# Antibody mutations against a helix and strand surface of YALI0E26433p

The antibody Fv covered a patch of YALI0E26433p, a protein from Saccharomycetales, where a helix ran through a short loop into a strand, with another helix alongside. All structures and effects described here came from computation, and none was measured in the laboratory.

Target sequence: MPTLHCLADLCLIPIGTGNASVSEYVTDVVRVIKASGLHYVLHSAGTTIEGPWDEVCATIGKAHEALHEKGVVRIQSDIRIGTRTDKDQSPQDKIDAVMRHLSKDEEKK

Starting Fv: VH: QVQLQESGAGLVKPSETLSLTCGVAGGSIRIELWSWIRQPPGKGLEWIGEILSYLPPNYNPSLKSRVTISVDTSKSQFSLKLSSVTAADTAVYYCAREGVSASANFFLDYWGQGTLVTVSS VL: DIQMTQSPSILSASVGDRVTITCRASQSIYNYLAWYQQKPGKAPTLVIYDASTLASGVPSRFSGTESGTEFTLTISSLQPDDFATYYCQQDMTPPETFGQGTKLEIK

Structure prediction before any mutation:
Amino acid sequence: MPTLHCLADLCLIPIGTGNASVSEYVTDVVRVIKASGLHYVLHSAGTTIEGPWDEVCATIGKAHEALHEKGVVRIQSDIRIGTRTDKDQSPQDKIDAVMRHLSKDEEKK
Amino acid sequence: QVQLQESGAGLVKPSETLSLTCGVAGGSIRIELWSWIRQPPGKGLEWIGEILSYLPPNYNPSLKSRVTISVDTSKSQFSLKLSSVTAADTAVYYCAREGVSASANFFLDYWGQGTLVTVSS
Amino acid sequence: DIQMTQSPSILSASVGDRVTITCRASQSIYNYLAWYQQKPGKAPTLVIYDASTLASGVPSRFSGTESGTEFTLTISSLQPDDFATYYCQQDMTPPETFGQGTKLEIK
């Protein structure tokens, strides 16, 4: 299977948690992403993860599993995944471009 | 407050396996991120790898073919094995916890005291 | 791998001096930079995380700054307890990498 290099924007939303701290769930998700060894940046709109498609998607799944093990029964994730084959960019350049776009969107609001 | 203590044999013969264990007190062995770091005498620090108990470990590529990190949650311990050692593997070995900031940045906030492992014929 | 280059390798200074240690990353690491202090025969201890945030219990004479890929650790008025080796470390991209260290010696 070909391995597509991708950049994924993840917003993981636990549902029905009641009084649980949102920051605690964010910390758990970030630990999973950190442990994957993939490039990532946490930002105000979520987390950007960069790497081979299969590894990025598996990592997102493991983040869901980690929260389910803590008793979260339902999780909604909003995910935007992009791939590109026509431009020679470093992984850092891709993350920088996403961060610039997110910053401009926040300023308009 | 987290306390970490390395243990294991301080002398290992070339080509054999270096084996260390880190005992953890005051932390949550199951849910926190744990690391091994080494320092050859008189030299700098080298990250060996890290583990979250319910996920596969993440290793420094320079050592990946020879290293195994594992967790025993029932004993509140995590371990390092490094196979096929040479004199170049002589170092002080540290275990550590990776803390996380509100910005989701990681750093090594608690360290064990370190244990010298000498590889000698 | 991200290379972390520290300068100087050795810094001689006197009590009361202001000293600055520099660490340069081979690519952008945002603020994913920590500083550690290590005294002889002891484990490293955390001084700064997030490039500029003091770790708990660290005296206010320590500070960290960043500009692009260049990071500095500053000790505003050197105390006897500050003579040690200092390491920077990036933790944005595996493998996590350290600078080679800066030994701060008494003049």
């Amino acid at each position: 299977m070909p391995t597509l290099h991708c950049l994924a924007d993840l917003c993981l939303i636990p549902i029905g948690t009641g009084n649980a701290s949102v920051s605690e769930y964010v910390t758990d998700v970030v630990r999973v992403i950190k442990a994957s060894g993939l490039h990532y940046v946490l930002h105000s709109a979520g987390t950007t993860i960069e790497g081979p498609w299969d590894e990025v998607c598996a990592t997102i799944g493991k983040a869901h599993e980690a929260l389910h093990e803590k008793g979260v029964v339902r999780i909604q994730s909003d995910i935007r995944i992009g791939t590109r084959t026509d431009k020679d960019q470093s992984p850092q350049d891709k993350i920088d471009a996403v961060m610039r776009h997110l910053s401009k969107d926040e300023e308009k609001k | 407050q987290v306390q970490l203590q390395e243990s294991g044999a301080g002398l290992v013969k070339p080509s054999e396996t270096l084996s260390l264990t880190c005992g953890v007190a005051g932390g949550s062995i199951r849910i926190e991120l744990w690391s091994w770091i080494r320092q050859p005498p008189g030299k700098g620090l080298e990250w060996i790898g890290e583990i979250l108990s319910y996920l596969p470990p993440n290793y420094n590529p320079s050592l990946k073919s020879r290293v195994t990190i594992s967790v025993d949650t029932s004993k509140s311990q995590f371990s390092l094995k490094l196979s096929s050692v040479t004199a170049a593997d002589t170092a002080v070995y540290y275990c550590a916890r990776e803390g996380v900031s509100a910005s989701a940045n990681f750093f090594l906030d608690y360290w064990g005291q370190g244990t010298l492992v000498t590889v000698s014929s | 791998d991200i290379q972390m280059t520290q300068s100087p390798s050795i810094l001689s200074a006197s009590v009361g001096d202001r000293v600055t240690i520099t660490c340069r990353a081979s690519q952008s690491i945002y603020n994913y930079l920590a500083w550690y202090q290590q005294k002889p025969g002891k484990a490293p201890t955390l001084v700064i995380y997030d490039a500029s945030t003091l770790a708990s219990g660290v005296p206010s004479r320590f500070s960290g700054t960043e500009s692009g890929t260049e990071f500095t650790l500053t000790i505003s008025s050197l105390q006897p307890d500050d003579f040690a080796t200092y390491y920077c470390q990036q933790d944005m991209t595996p493998p996590e990498t350290f600078g080679q260290g800066t030994k701060l010696e008494i003049k």

Numbering is sequential along each chain and follows no antibody scheme. Each mutant was compared with the parent sequence, meaning the best design up to that point.

## The CDR3 loops and their neighbours

Light Thr93 to Val left predicted binding about the same and was not kept. The starting design had no reliable placement on the target, and although the valine rested against target His39, that contact brought no clear benefit.

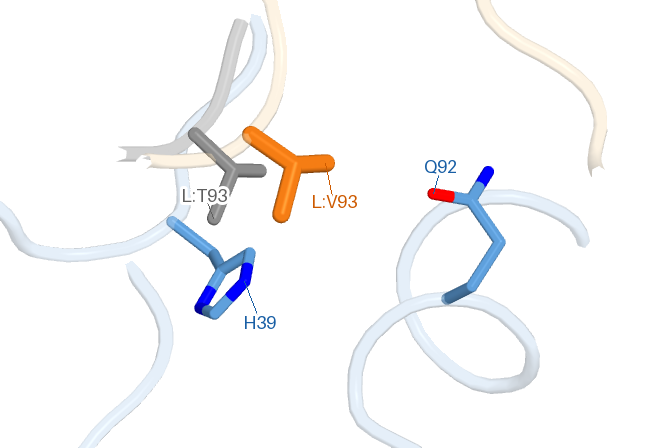
Light Thr93 to Val, with the old side chain gray, the new one orange, and target His39 and Gln92 blue. Throughout, dashed lines are the polar contacts of just the one model drawn; the description keeps to bonds found in a majority of the models.

Heavy Phe106 to Gln was predicted to bind more weakly. An aromatic ring gave way to a polar amide, but neither design could be placed confidently, so contacts offered no explanation.

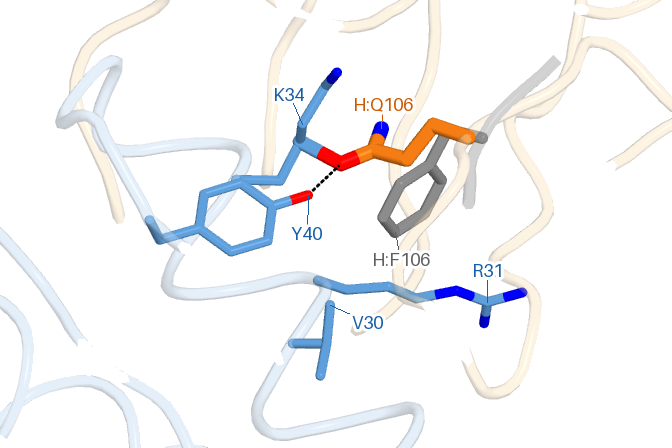
Heavy Phe106 to Gln, with target Val30, Arg31, Lys34 and Tyr40.

A mutant combining heavy Leu52 to Met, heavy Phe106 to Val and light Tyr30 to Phe was also predicted to bind more weakly. Its position remained uncertain, and no single mutation could be blamed.

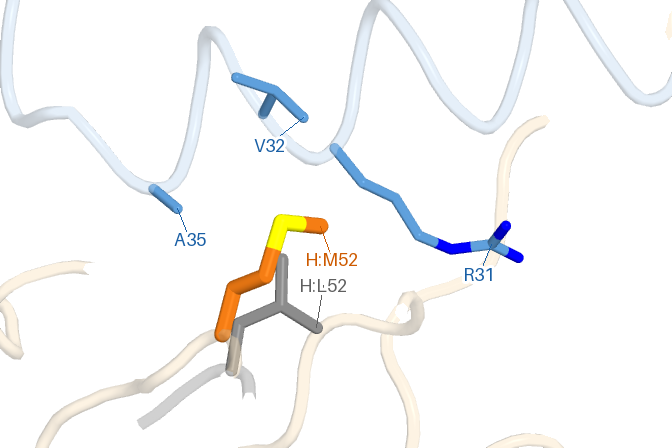
Heavy Leu52 to Met, with target Arg31, Val32 and Ala35.

Light Met92 to Tyr was predicted to bind far more tightly and became the parent sequence. The previously unsettled Fv now had a defined pose. The tyrosine packed against target His39, Ile95 and Met99, and hydrogen bonded to target Asp96 and, through its backbone, to target His39. A ring tipped with a hydroxyl probably suited this mixed nonpolar and polar patch.

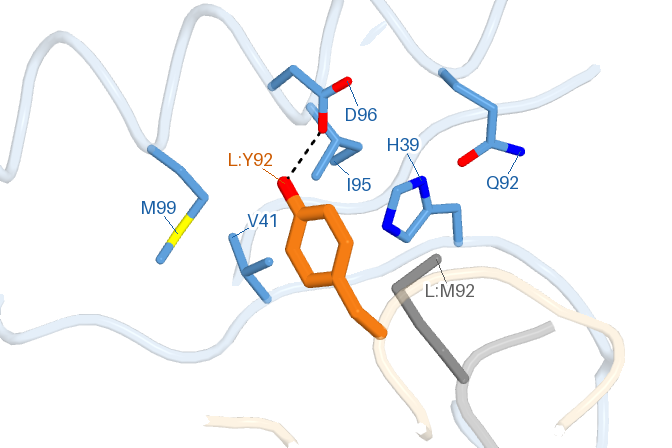
Light Met92 to Tyr, with target His39, Ile95, Asp96 and Met99.

## The helix face and the patch around target Met99

Heavy Leu55 to Ile with heavy Phe106 to Ile weakened predicted binding. Heavy Ile55 kept the leucine's contacts with target Val32 and Lys62 and added Ala35. The phenylalanine had spanned target Val30, Arg31 and Lys34, whereas heavy Ile106 reached only Lys34, and light Asp91 lost its salt bridge to that lysine. Reduced coverage of the helix was a plausible cause.

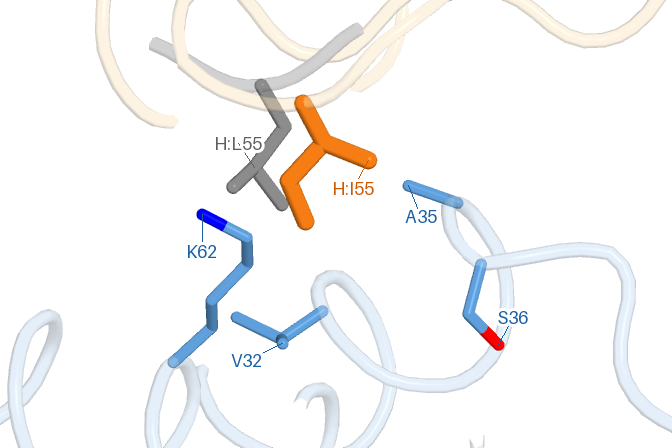
Heavy Leu55 to Ile, with target Val32, Ala35 and Lys62.

With heavy Phe106 to Trp, light Tyr30 to Gln and light Tyr92 to Ile together, the Fv was predicted to bind far more weakly. The original rings had lain against the target helix and the patch around target Met99. Replacing them all left no dependable pose, and their separate effects could not be untangled.

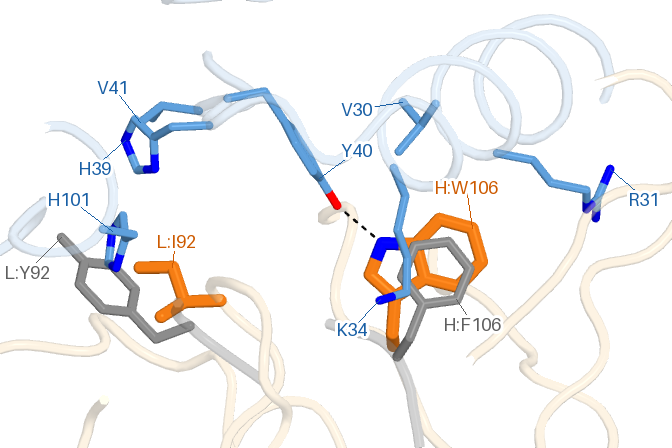
Heavy Phe106 to Trp and light Tyr92 to Ile, with target Val30, Arg31, Lys34 and His39.

Heavy Asn58 to Lys was enough to make predicted binding far weaker. The asparagine had sat against target Gly37, while the mutant could not be placed reliably. A long, positive side chain may have been unwelcome so near target Lys34.

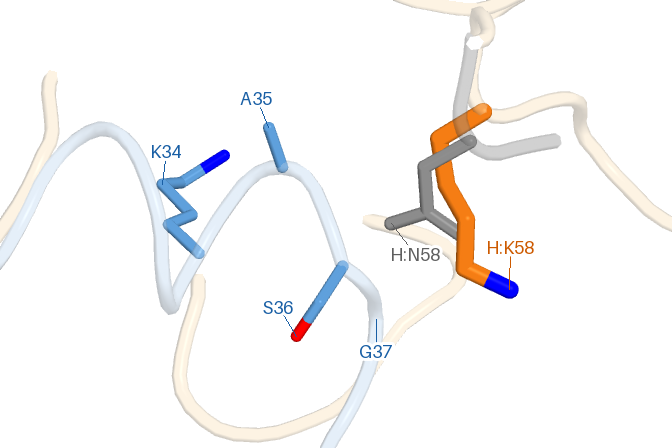
Heavy Asn58 to Lys, with target Lys34, Ala35 and Gly37.

Light Tyr30 to Gly was predicted to bind more weakly. The tyrosine had packed against target Met99 and hydrogen bonded to the backbone of target Arg100, whereas glycine made no lasting contact. Light Tyr92 also let go of target Asp96 and Met99, suggesting that one ring helped position the other.

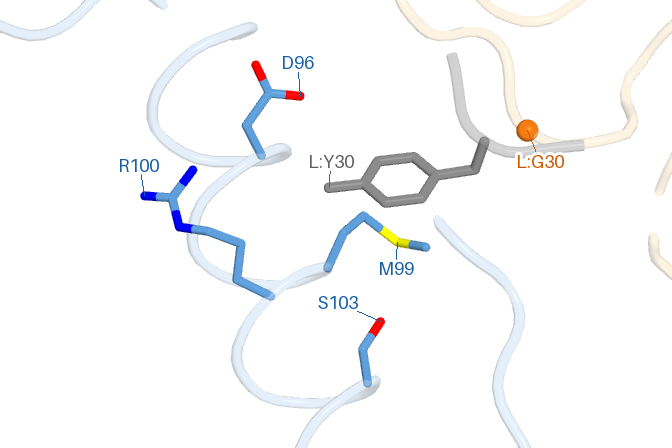
Light Tyr30 to Gly, with target Asp96, Met99 and Arg100.

## CDR-L3 and the region around target His39

Heavy Asn58 to Gln, light Thr93 to Asn and light Pro94 to Tyr together made little difference to predicted binding. Heavy Gln58 traded packing at target Gly37 for a hydrogen bond to the backbone of Ala35. Light Asn93 bonded to target His39 as well as Gln92, the threonine's partner. Where proline had only grazed the loop, light Tyr94 bonded to target Lys34 and lay against it and Gly37. Light Tyr92 lost its hold on target His39, perhaps cancelling these gains.

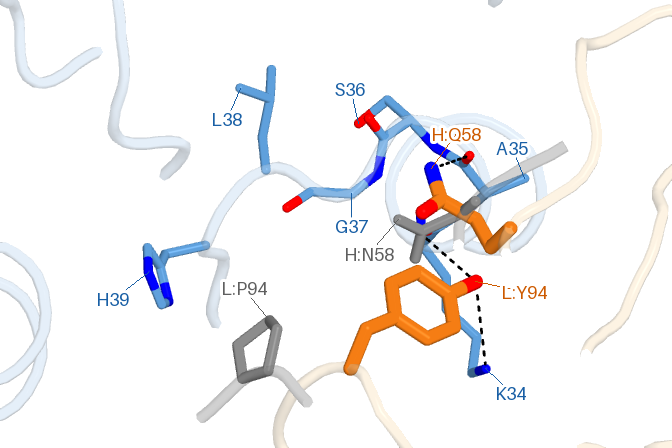
Light Pro94 to Tyr and heavy Asn58 to Gln, with target Lys34, Ala35 and Gly37.

Light Thr93 to His was predicted to bind about as tightly as the parent sequence. Histidine preserved the threonine's packing and hydrogen bond with target Gln92 and also touched target His39. As with valine, reaching that residue seemed to add little.

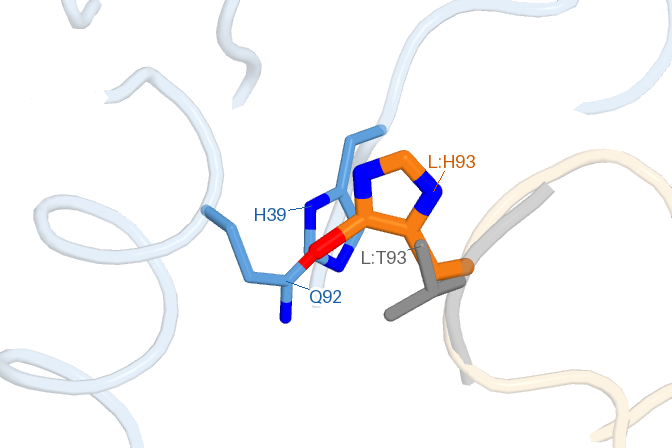
Light Thr93 to His, with target His39 and Gln92.

Pairing light Tyr30 to Phe with light Tyr92 to Val gave weaker predicted binding. Light Phe30 still met target Met99 but, lacking a hydroxyl, lost the bond to the backbone of Arg100. Light Val92 kept none of the tyrosine's contacts, probably because it was too short to reach them.

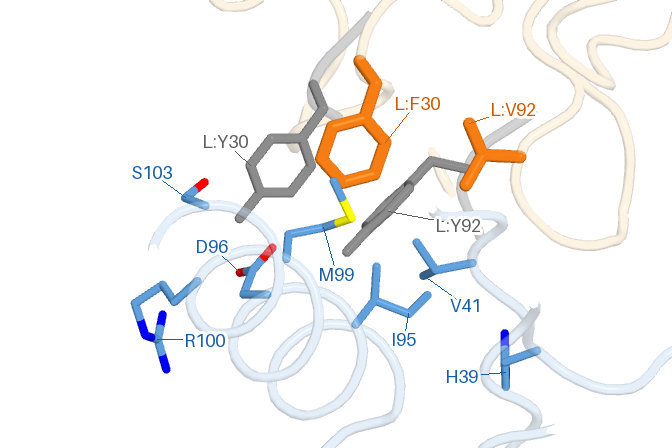
Light Tyr92 to Val and light Tyr30 to Phe, with target His39, Asp96, Met99 and Arg100.

The combination of heavy Ile31 to Leu, light Thr93 to Asn and light Pro94 to Tyr left predicted binding essentially unchanged, so the parent sequence still carried only light Met92 to Tyr. Heavy Leu31 turned a faint contact with target Arg31 into a backbone hydrogen bond and reached target Lys70. Light Asn93 bonded to target His39 in place of Gln92, and light Tyr94 to the backbone of target Lys34. Salt bridges formed from CDR-H1, but lost packing at heavy Tyr54 and heavy Asn58 may have offset them.

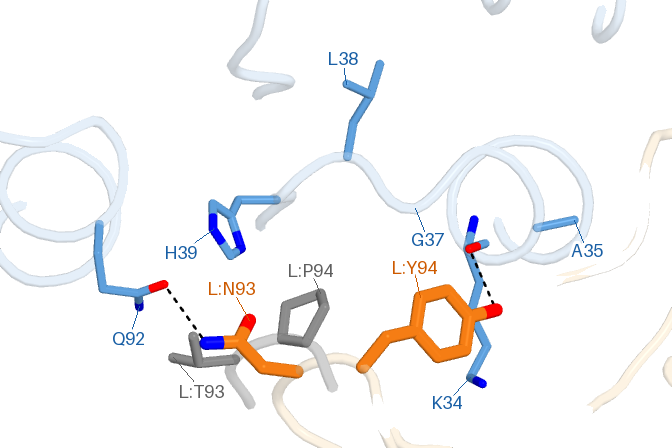
Light Pro94 to Tyr and light Thr93 to Asn, with target Lys34, Gly37, His39 and Gln92.

## The strand at target Tyr40 and the charges near CDR-H1

Heavy Ile31 to Gly with heavy Ala104 to Gly was predicted to bind more tightly, and both mutations entered the parent sequence. Heavy Gly31, like the isoleucine, only brushed target Arg31. Heavy Gly104 gave up packing against target Val30 and Leu42 but kept its backbone hydrogen bond to Tyr40. Nearby, heavy Arg30 formed a salt bridge with target Glu69, heavy Glu32 paired with target Arg31, and heavy Leu33 settled against that arginine. The glycines may have let the loops fit more closely, though neither was tested alone and the same neighbouring contacts had appeared in the previous mutant without a net gain.

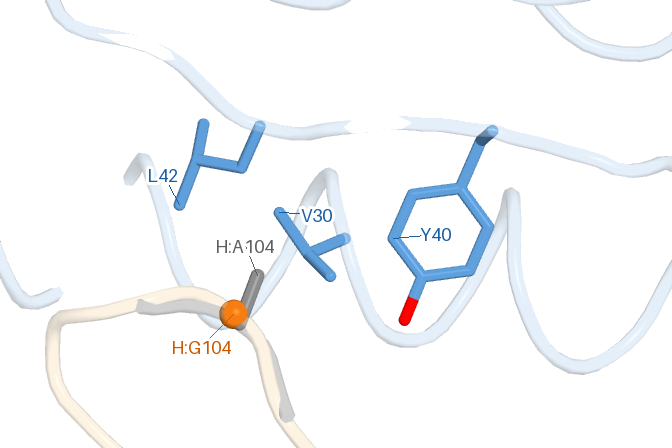
Heavy Ala104 to Gly, with target Val30, Tyr40 and Leu42.

Predicted binding became far weaker with heavy Arg30 to Leu, heavy Glu32 to Arg and heavy Gly104 to Pro. Leucine abandoned the salt bridge to target Glu69, and heavy Arg32 put a positive charge beside target Arg31 where a complementary one had been. Proline, which has no backbone NH to donate, regained packing against target Val30 and Leu42 but lost the bond to Tyr40. Any of these changes could have contributed.

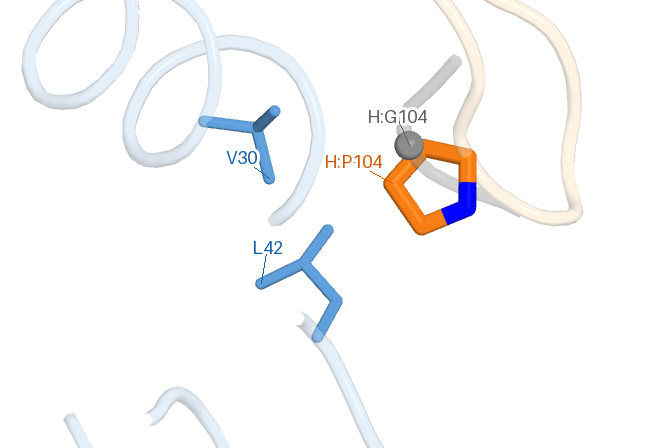
Heavy Gly104 to Pro, with target Val30 and Leu42.

The mutant carrying heavy Tyr54 to Gly, light Tyr32 to Arg and light Thr93 to Asn was predicted to bind more tightly and became the parent sequence. Light Tyr32 had merely skimmed target Val41, Leu42 and Met99, whereas the arginine lay against target Tyr40 and hydrogen bonded to its backbone and side chain. Heavy Gly54 shed the contact with target Ala66, and light Asn93 that with target Gln92. Light Asp91 lost its salt bridge, and light Tyr92 part of its hold. The new grip on the strand was the likeliest source of the gain, but it was not isolated.

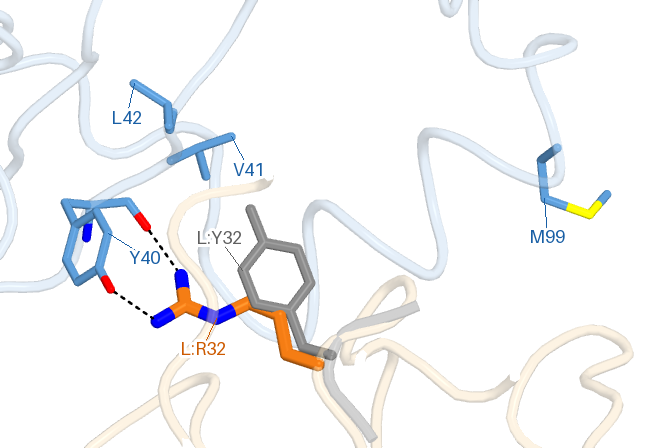
Light Tyr32 to Arg, with target Tyr40, Val41, Leu42 and Met99.

## The helix around target Ala35

Heavy Leu52 to Thr with heavy Asn58 to Asp was predicted to bind far more weakly. The leucine had covered target Arg31, Val32 and Ala35, and the asparagine had lightly touched target Lys34, Ala35 and Gly37. The mutant had no trustworthy pose, possibly because of lost nonpolar packing, a new charge beside the loop, or both.

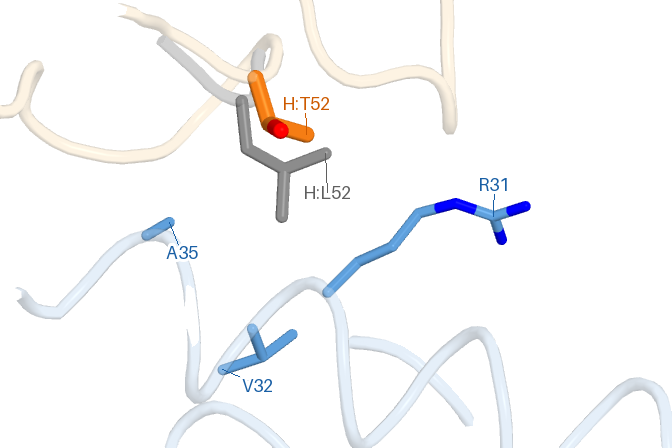
Heavy Leu52 to Thr, laid onto the parent's pose, with target Arg31, Val32 and Ala35.

Heavy Leu33 to Trp likewise gave much weaker predicted binding. Leucine had fitted against target Arg31, Lys34 and Ala35, and with tryptophan the placement of the Fv became uncertain. The indole was probably too bulky for that space.

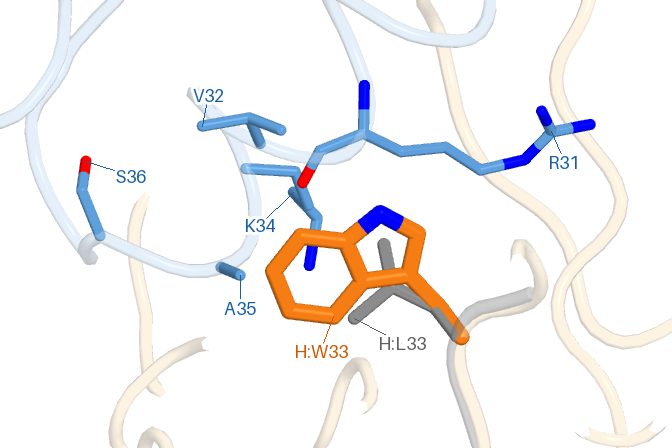
Heavy Leu33 to Trp, laid onto the parent's pose, with target Arg31, Lys34 and Ala35.

## The whole interface

The best design carried heavy Ile31 to Gly, Tyr54 to Gly and Ala104 to Gly, together with light Tyr32 to Arg, Met92 to Tyr and Thr93 to Asn. It was predicted to bind far more tightly than the starting Fv, with moderate confidence in the modelled interface.

Final Fv: VH: QVQLQESGAGLVKPSETLSLTCGVAGGSIRGELWSWIRQPPGKGLEWIGEILSGLPPNYNPSLKSRVTISVDTSKSQFSLKLSSVTAADTAVYYCAREGVSASGNFFLDYWGQGTLVTVSS VL: DIQMTQSPSILSASVGDRVTITCRASQSIYNRLAWYQQKPGKAPTLVIYDASTLASGVPSRFSGTESGTEFTLTISSLQPDDFATYYCQQDYNPPETFGQGTKLEIK

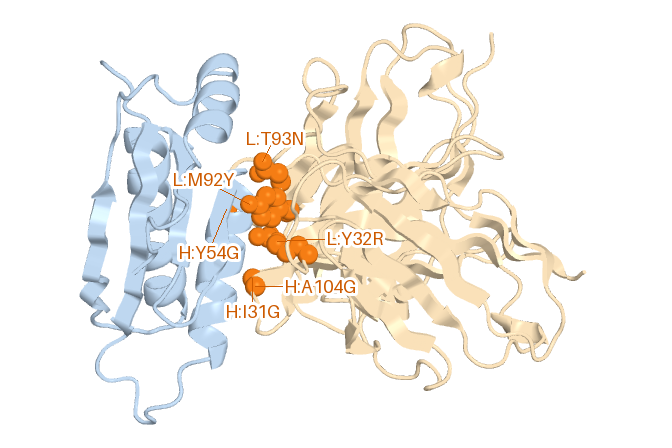
The final complex, with the target pale blue, the binder pale orange and side chains that differ from the start as orange spheres.

The predictions favored nonpolar cover for the target helix, supplied by heavy Leu33, Leu52, Leu55 and Phe106, with complementary charges around it. Heavy Glu50, heavy Glu98 and light Glu96 met target Lys34, heavy Glu32 met target Arg31, and heavy Arg30 met target Glu69. At target Tyr40 they favored hydrogen bonds from the backbone of heavy Gly104 and from the long, polar light Arg32, although both arrived with other mutations. Tyrosine was preferred at light positions 92 and 30, even though neither remained among the final design's main contacts.

The changes to avoid, on these predictions, were tryptophan at heavy 33, lysine at heavy 58, replacement of heavy Phe106 and removal of the light Tyr30 side chain. Combined mutants also argued, less directly, against a positive charge facing target Arg31, proline at heavy 104, a small polar residue at heavy 52 and aspartate at heavy 58.